The target is 39S ribosomal protein L53, mitochondrial-like, from Myida.

Target sequence (possibly a single domain): MVFKPKHLSDIAKLSMVLKDFHLKPVKTLTFSFDPFESNTKSIRDCLQILTSKRVKREGAPRYKIDVRSDRSHPHIDVDFNDGHKIIFKTEHLKPYDVVSRLDVFCKAKDTSLGEADIALTKMAGKQKRKK

Starting nanobody, numbered sequentially along the chain: QVQLVESGGGSVQAGGSLRLSCAASGSISNIVLYGWFRQAPGKEREGVAALIVDNGKTYYADSVKGRFTVSLDNAKNTVYLQMNSLKPEDTALYYCAAFDLRAPYDGSGSIFNYWGQGTQVTVSA

The predicted pose of the binder on its target:
């Protein structure tokens, strides 16, 4: 089935981010949603993108699907290997919004940036700053 | 591709029971979730039950909880909806649905990306 893009710039932006995208610093991705609600388009799309063969080849985290029946809003919980946790409330986010922001976090946690600015987070960095 | 075919619908008196079947065929190895929905004339389609394939956990709408049971026979690739203590308000066209992790994007707002054509259930007073 041909994927029908919403807008060419949106698809192009997503494709560009996905070229070097990886989940190596991620321990667990949990996808939480109520399957009876109609607000689940974005989390479904993210689930399909983030579990794709291309993404898995770069190092796959543990994937969990949390099915709910309480009309709760869909969200993706990201648990990083370093203990840091973030949550994407996907109801009003496009897949590009989720993937691009996750890419920023993953690249910041890549050890090739381990000597980078401590301002990354005051709670994340115990790594020495380097020139 | 996945095909879903419902059967087992029919007419029954209030208080009666029916068992619906949904035979899944095709490339079904990536299905993570099955669901049952229903739509009465003039009403929006509503969720009834869901089942996670990997662990068998089940979920129900409040209106059917305790009366309906969803189950999966892996050997037959068939999802069942056992409907007990049926009420006239259960009258609807019942649809089987599946979430296939590898299916092409279809543009819908639903988590489910495959749907059957439905089987009619009619409950008379």
């Amino acid at each position: 089935m041909v994927f029908k893009p919403k807008h060419l710039s949106d698809i192009a932006k997503l494709s560009m981010v996905l070229k070097d995208f990886h989940l190596k610093p991620v321990k667990t991705l949990t996808f939480s949603f109520d399957p009876f609600e109609s607000n689940t388009k974005s989390i479904r799309d993210c689930l399909q993108i983030l579990t794709s063969k291309r993404v898995k080849r770069e190092g796959a985290p543990r994937y969990k699907i949390d099915v709910r029946s309480d009309r709760s809003h869909p969200h993706i919980d990201v648990d990083f290997n370093d203990g840091h946790k973030i949550i994407f409330k996907t109801e009003h986010l496009k897949p590009y919004d989720v993937v691009s922001r996750l890419d920023v976090f993953c690249k910041a946690k890549d050890t090739s940036l381990g000597e980078a600015d401590i301002a990354l987070t005051k709670m994340a960095g115990k790594q020495k700053r380097k020139k | 591709q996945v095909q879903l075919v419902e059967s087992g619908g029919g007419s029954v008196q209030a208080g009666g029971s029916l068992r619906l079947s949904c035979a899944a065929s095709g490339s079904i190895s990536n299905i993570v979730l099955y669901g049952w929905f229903r739509q009465a004339p003039g009403k929006e389609r509503e969720g009834v039950a869901a089942l996670i394939v990997d662990n068998g956990k089940t979920y129900y709408a409040d209106s059917v909880k305790g009366r309906f049971t969803v189950s999966l026979d892996n050997a037959k690739n068939t999802v069942y909806l056992q409907m007990n203590s049926l009420k006239p308000e259960d009258t609807a066209l019942y649809y089987c649905a599946a979430f296939d992790l590898r299916a092409p994007y279809d543009g819908s707002g639903s988590i489910f990306n495959y749907w059957g054509q439905g089987t009619q259930v009619t409950v008379s007073a």

All structures and binding outcomes here come from computation, not measurement.

If R102K+N113D is engineered into the binder's CDR3, the target is predicted to find it a looser partner. R102 hydrogen-bonds to target T51, including its backbone, whereas K102 loses these bonds and sits near the like-charged target K56. D113 gains a salt bridge to target R44, but binder D106 loses its own, and the backbone hydrogen bond from binder L101 to target Q48 disappears. Either mutation could be responsible, and the starting design remains the baseline.

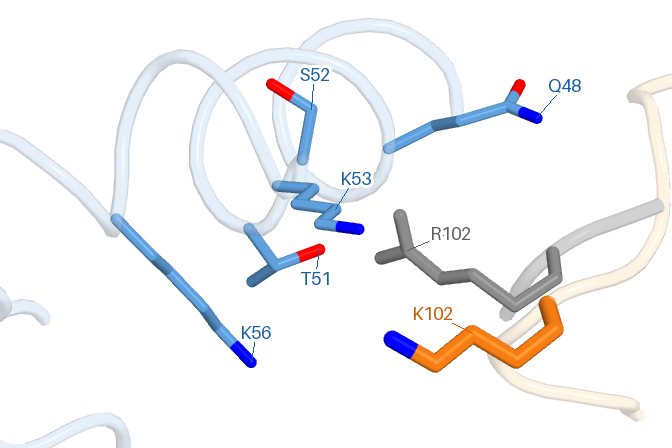
R102K beside target Q48, T51 and K56, with the old side chain in gray, the new one in orange and target residues in blue. Each close-up shows one of several predicted models, with close polar atoms joined by dashes; the description keeps to bonds found in a majority of the models.

With G107R in CDR3, modelled binding rises. Direct contacts explain little, since glycine only grazes target K41 and R44, and arginine only grazes K41. Nearby, binder D106 gains a backbone hydrogen bond to target R44, while binder Y105 stops packing against K41. Replacing a flexible glycine may help the loop settle against the target helix. This variant becomes the baseline.

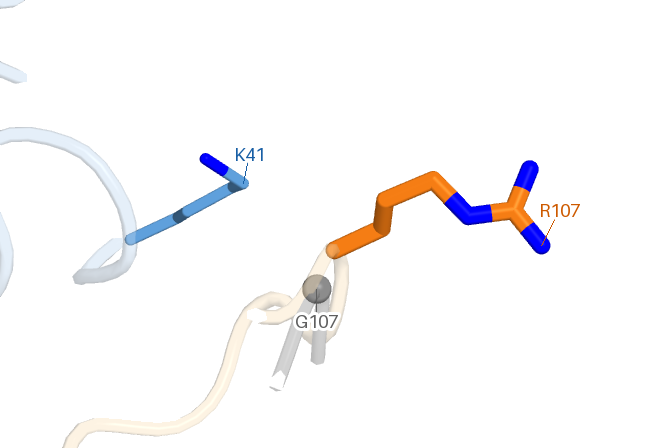
G107R beside target K41.

Y59F in CDR2 leaves the binder predicted to stick just as before. Tyrosine packs against target V67, on a strand, and phenylalanine keeps that contact while adding target S69. Binder L33 also reaches V67, but binder V32 leaves target I65. The hydroxyl appears dispensable, and the baseline keeps Y59.

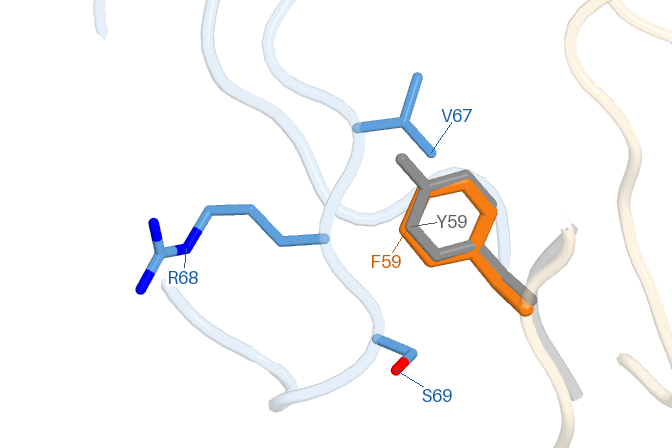
Y59F with target V67, R68 and S69.

If F112V is introduced into CDR3, the target is expected to find the binder a far looser partner. F112 rests against P35 in a target loop, whereas the valine variant cannot be placed on the target with confidence. Aromatic rings stack well on proline, and valine is probably too short to supply that contact or to support the surrounding CDR3. F112 stays.

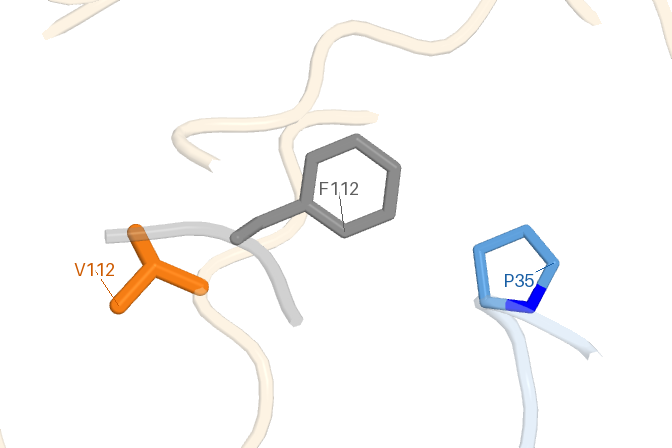
F112V beside target P35.

With I52L+G109P, computed binding rises. In CDR2, leucine packs against target V67 as isoleucine does. In CDR3, proline preserves the glycine's backbone hydrogen bonds to target T40 and K41 and adds packing against target S38, although binder S108 loses a hydrogen bond to target R44. Proline may stiffen a turn that already fits, but neither mutation is tested alone. Both join G107R in the baseline.

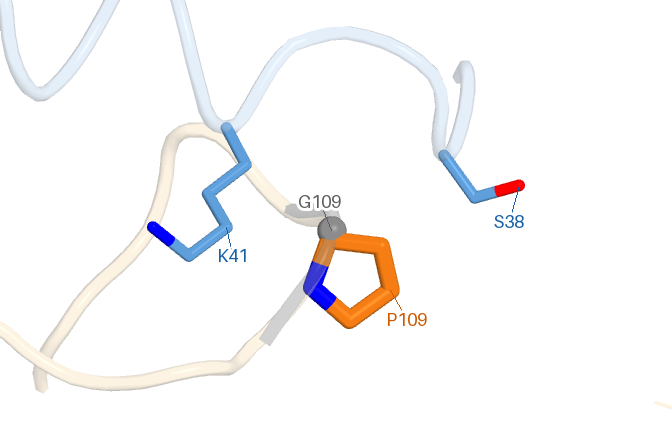
G109P with target S38 and K41.

Put simply, Y105L in CDR3 leaves predicted binding where it is. In the baseline, Y105 only brushes target D45, while leucine packs against D45 and Q48, and binder F99 also meets Q48. Extra packing on these polar helix residues seems to add little, and the mutation is not kept.

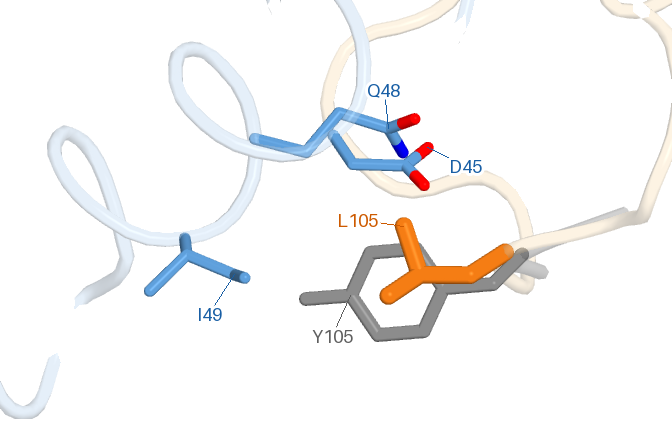
Y105L with target D45, Q48 and I49.

If L101F+R102K is built into CDR3, the target is predicted to hold the binder more loosely. L101 packs against target L47 and makes a backbone hydrogen bond to target Q48, but phenylalanine only skims Q48 and T51. K102 again lacks the arginine's hydrogen bond to the target T51 backbone. Both residues thus lose their hold on the helix, and their separate effects cannot be resolved. The baseline is unchanged.

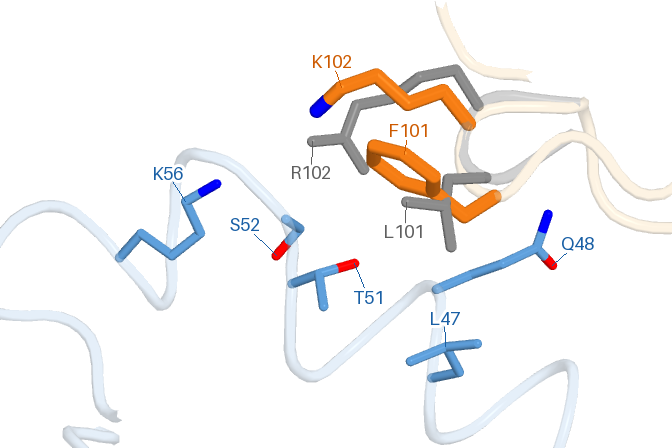
L101F+R102K with target L47, Q48, T51 and K56.

With L101Y alone, modelled binding drops sharply. Tyrosine still packs against target L47, but the backbone hydrogen bond to target Q48 is lost, as is the bond from neighboring binder R102 to the target T51 backbone. A bulky ring probably displaces this stretch of CDR3, which would also fit the phenylalanine variant. L101 is retained.

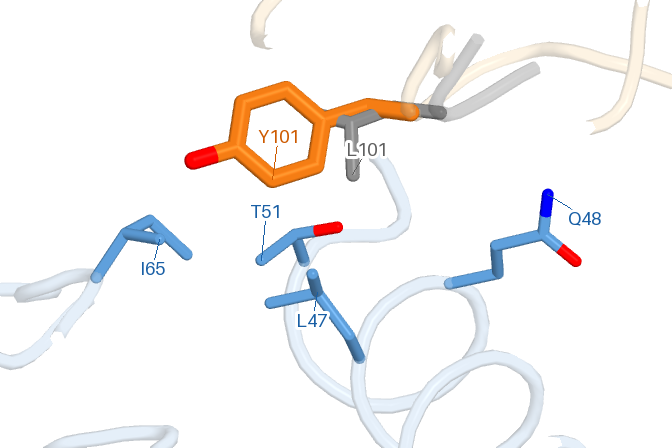
L101Y with target L47, Q48, T51 and I65.

R107Y makes the binder stick about as tightly as before, by prediction. Tyrosine packs against target K41, which arginine scarcely reaches. The earlier gain at this position therefore seems not to require a positive charge, and may come simply from replacing glycine. The baseline keeps R107.

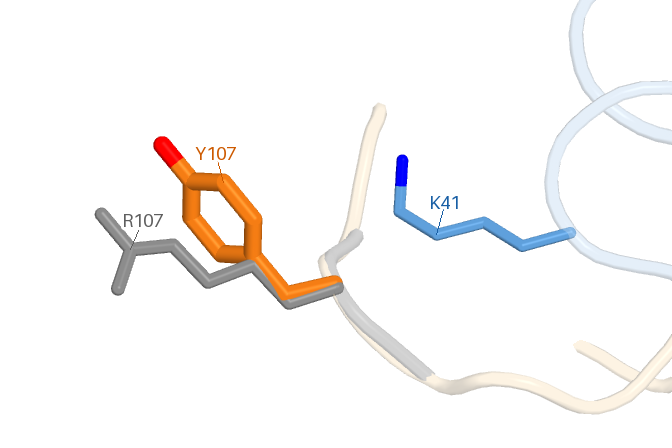
R107Y beside target K41.

If F99M is placed in CDR3, the target is expected to find the binder an unchanged partner. Methionine packs against target R44 and L47 just as phenylalanine does. New contacts elsewhere, including a backbone hydrogen bond from binder D100 to target Q48, bring no net gain. A sizeable nonpolar side chain appears sufficient here, aromatic or not, and F99 stays.

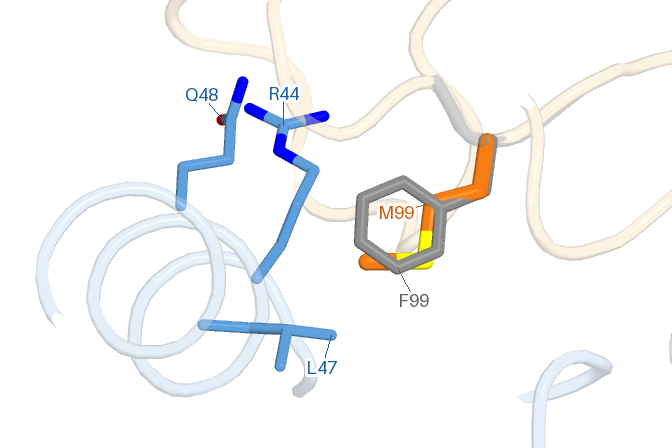
F99M with target R44, L47 and Q48.

With L33V+F112S, computed binding falls steeply. L33 in CDR1 and F112 in CDR3 both pack against target P35, and once both are shortened no reliable binding arrangement emerges. The result agrees with F112V in suggesting that P35 needs a large nonpolar partner. It does not show what L33V contributes, and neither mutation is kept.

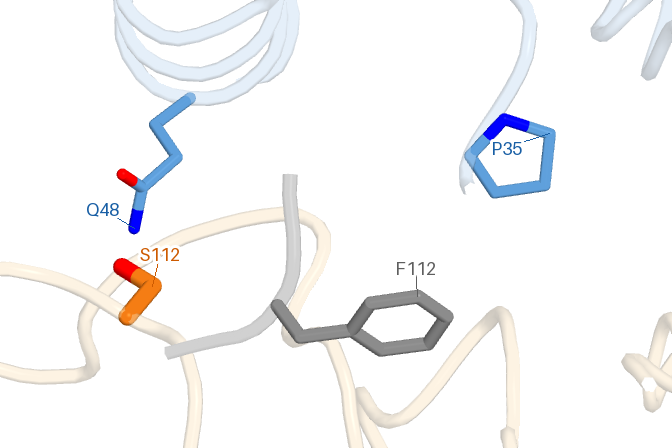
F112S with target P35 and Q48, shown with the variant superimposed on the baseline's pose.

L101G+A103S in CDR3 makes the binder stick much less tightly in the prediction. Glycine has no side chain to pack against target L47, and both mutated positions lose their backbone hydrogen bonds to target Q48. Binder R102 loses its bond to the target T51 backbone, and binder I111 no longer packs against target T40. A103S may share the blame, but together with the aromatic variants this suggests that leucine's size and shape seat the loop on the helix. The baseline stands.

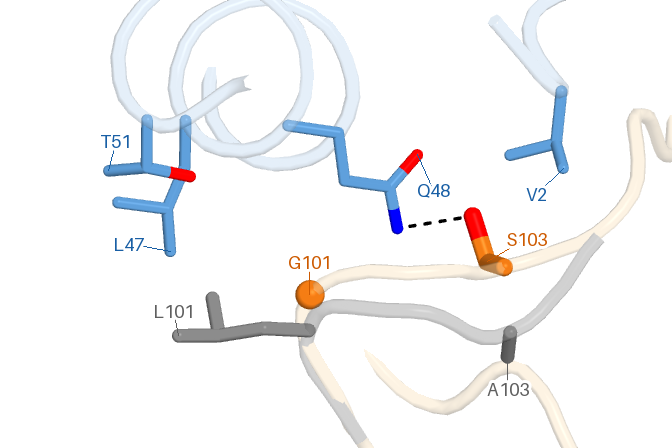
L101G+A103S with target L47, Q48 and T51.

If A50I+I111L is engineered into the binder, the target is predicted to find it a looser partner. In CDR2, the larger I50 adds target P35 to alanine's contact with target F36, but binder L33 loses P35 and binder framework residue F37 loses F36. In CDR3, L111 keeps the packing against target F33, P35, T40 and R44 but loses the backbone hydrogen bond to T40, and binder S108 loses its backbone bond to R44. Crowding at position 50, altered branching at 111, or both could explain the decline. Neither is carried forward.

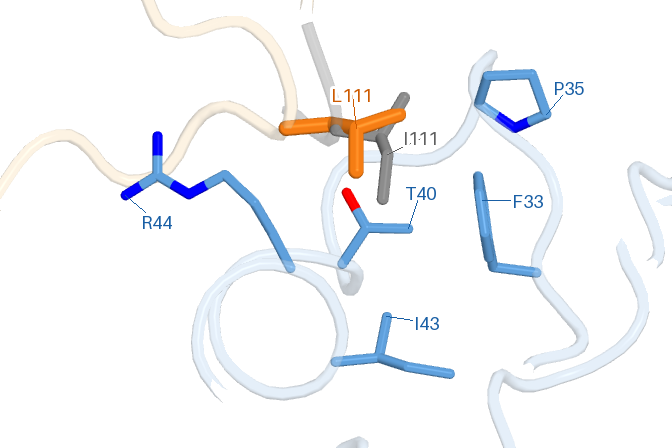
I111L with target F33, P35, T40, I43 and R44.

With D106G in CDR3, modelled binding holds steady. Glycine gives up the salt bridge to target R44 but keeps the backbone hydrogen bond to it. The backbone contact may be the more useful one, since exposed charge pairs often contribute little in water. The baseline retains D106.

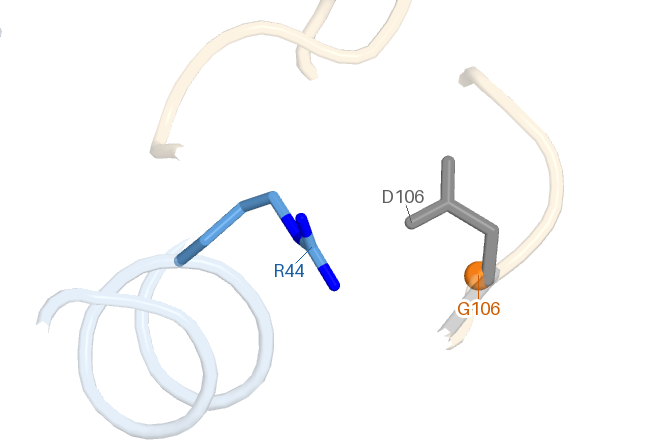
D106G beside target R44.

Put simply, L52R+R107V leaves the binder predicted to stick as before. In CDR2, arginine trades leucine's contact with target V67 for packing against target I65 and a hydrogen bond to its backbone, while binder L33 takes up V67. In CDR3, V107 only lightly contacts target K41 and R44, consistent with a position that accepts varied side chains. The two effects could also offset each other, and neither mutation is adopted.

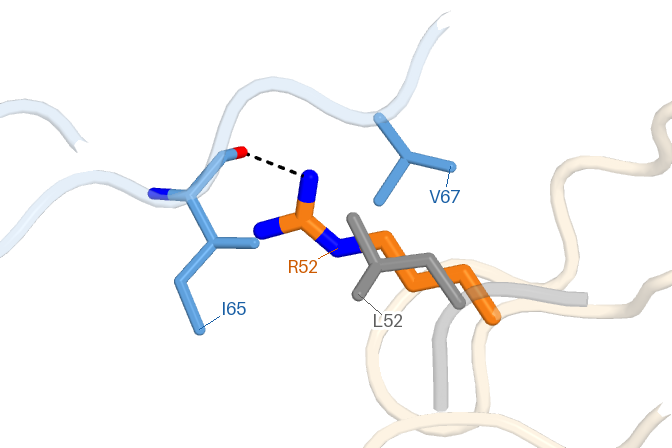
L52R with target I65 and V67.

The best design is the final baseline, I52L+G107R+G109P, which has a confidently modelled interface and is predicted to bind far better than the starting nanobody.

Final sequence: QVQLVESGGGSVQAGGSLRLSCAASGSISNIVLYGWFRQAPGKEREGVAALLVDNGKTYYADSVKGRFTVSLDNAKNTVYLQMNSLKPEDTALYYCAAFDLRAPYDRSPSIFNYWGQGTQVTVSA

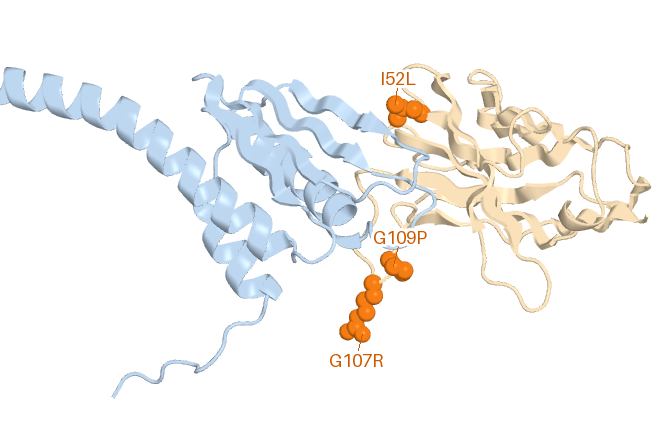
The final complex, with the target in pale blue, the binder in pale orange and side chains that differ from the start as orange spheres.

The predictions favor a binder that covers the target's P35–F36 loop with nonpolar side chains and lays CDR3 along the adjacent helix. The clearest requirements are a large hydrophobic residue such as phenylalanine at binder position 112, against target P35, and leucine at 101, against target L47. Binder L33, F37, A50 and I111 complete the packing around the target loop, while position 99 accepts phenylalanine or methionine and position 59 either tyrosine or phenylalanine.

Along the helix, the favored designs keep hydrogen bonds from the CDR3 backbone to target T40, K41, R44 and Q48, and from binder R102 to the target T51 backbone. These appear to matter more than the salt bridge to R44. Position 107 does better with a side chain than with glycine, and proline at 109 is favored in combination with L52. Positions 105 and 106, and probably 52, tolerate change.

The predictions argue against shrinking binder F112 or replacing L101 with an aromatic residue or glycine. R102K and A50I+I111L also warrant caution, although each of these mutations is seen only alongside another. Added contacts alone are a poor guide, particularly when they come at the cost of the backbone hydrogen bonds along the helix.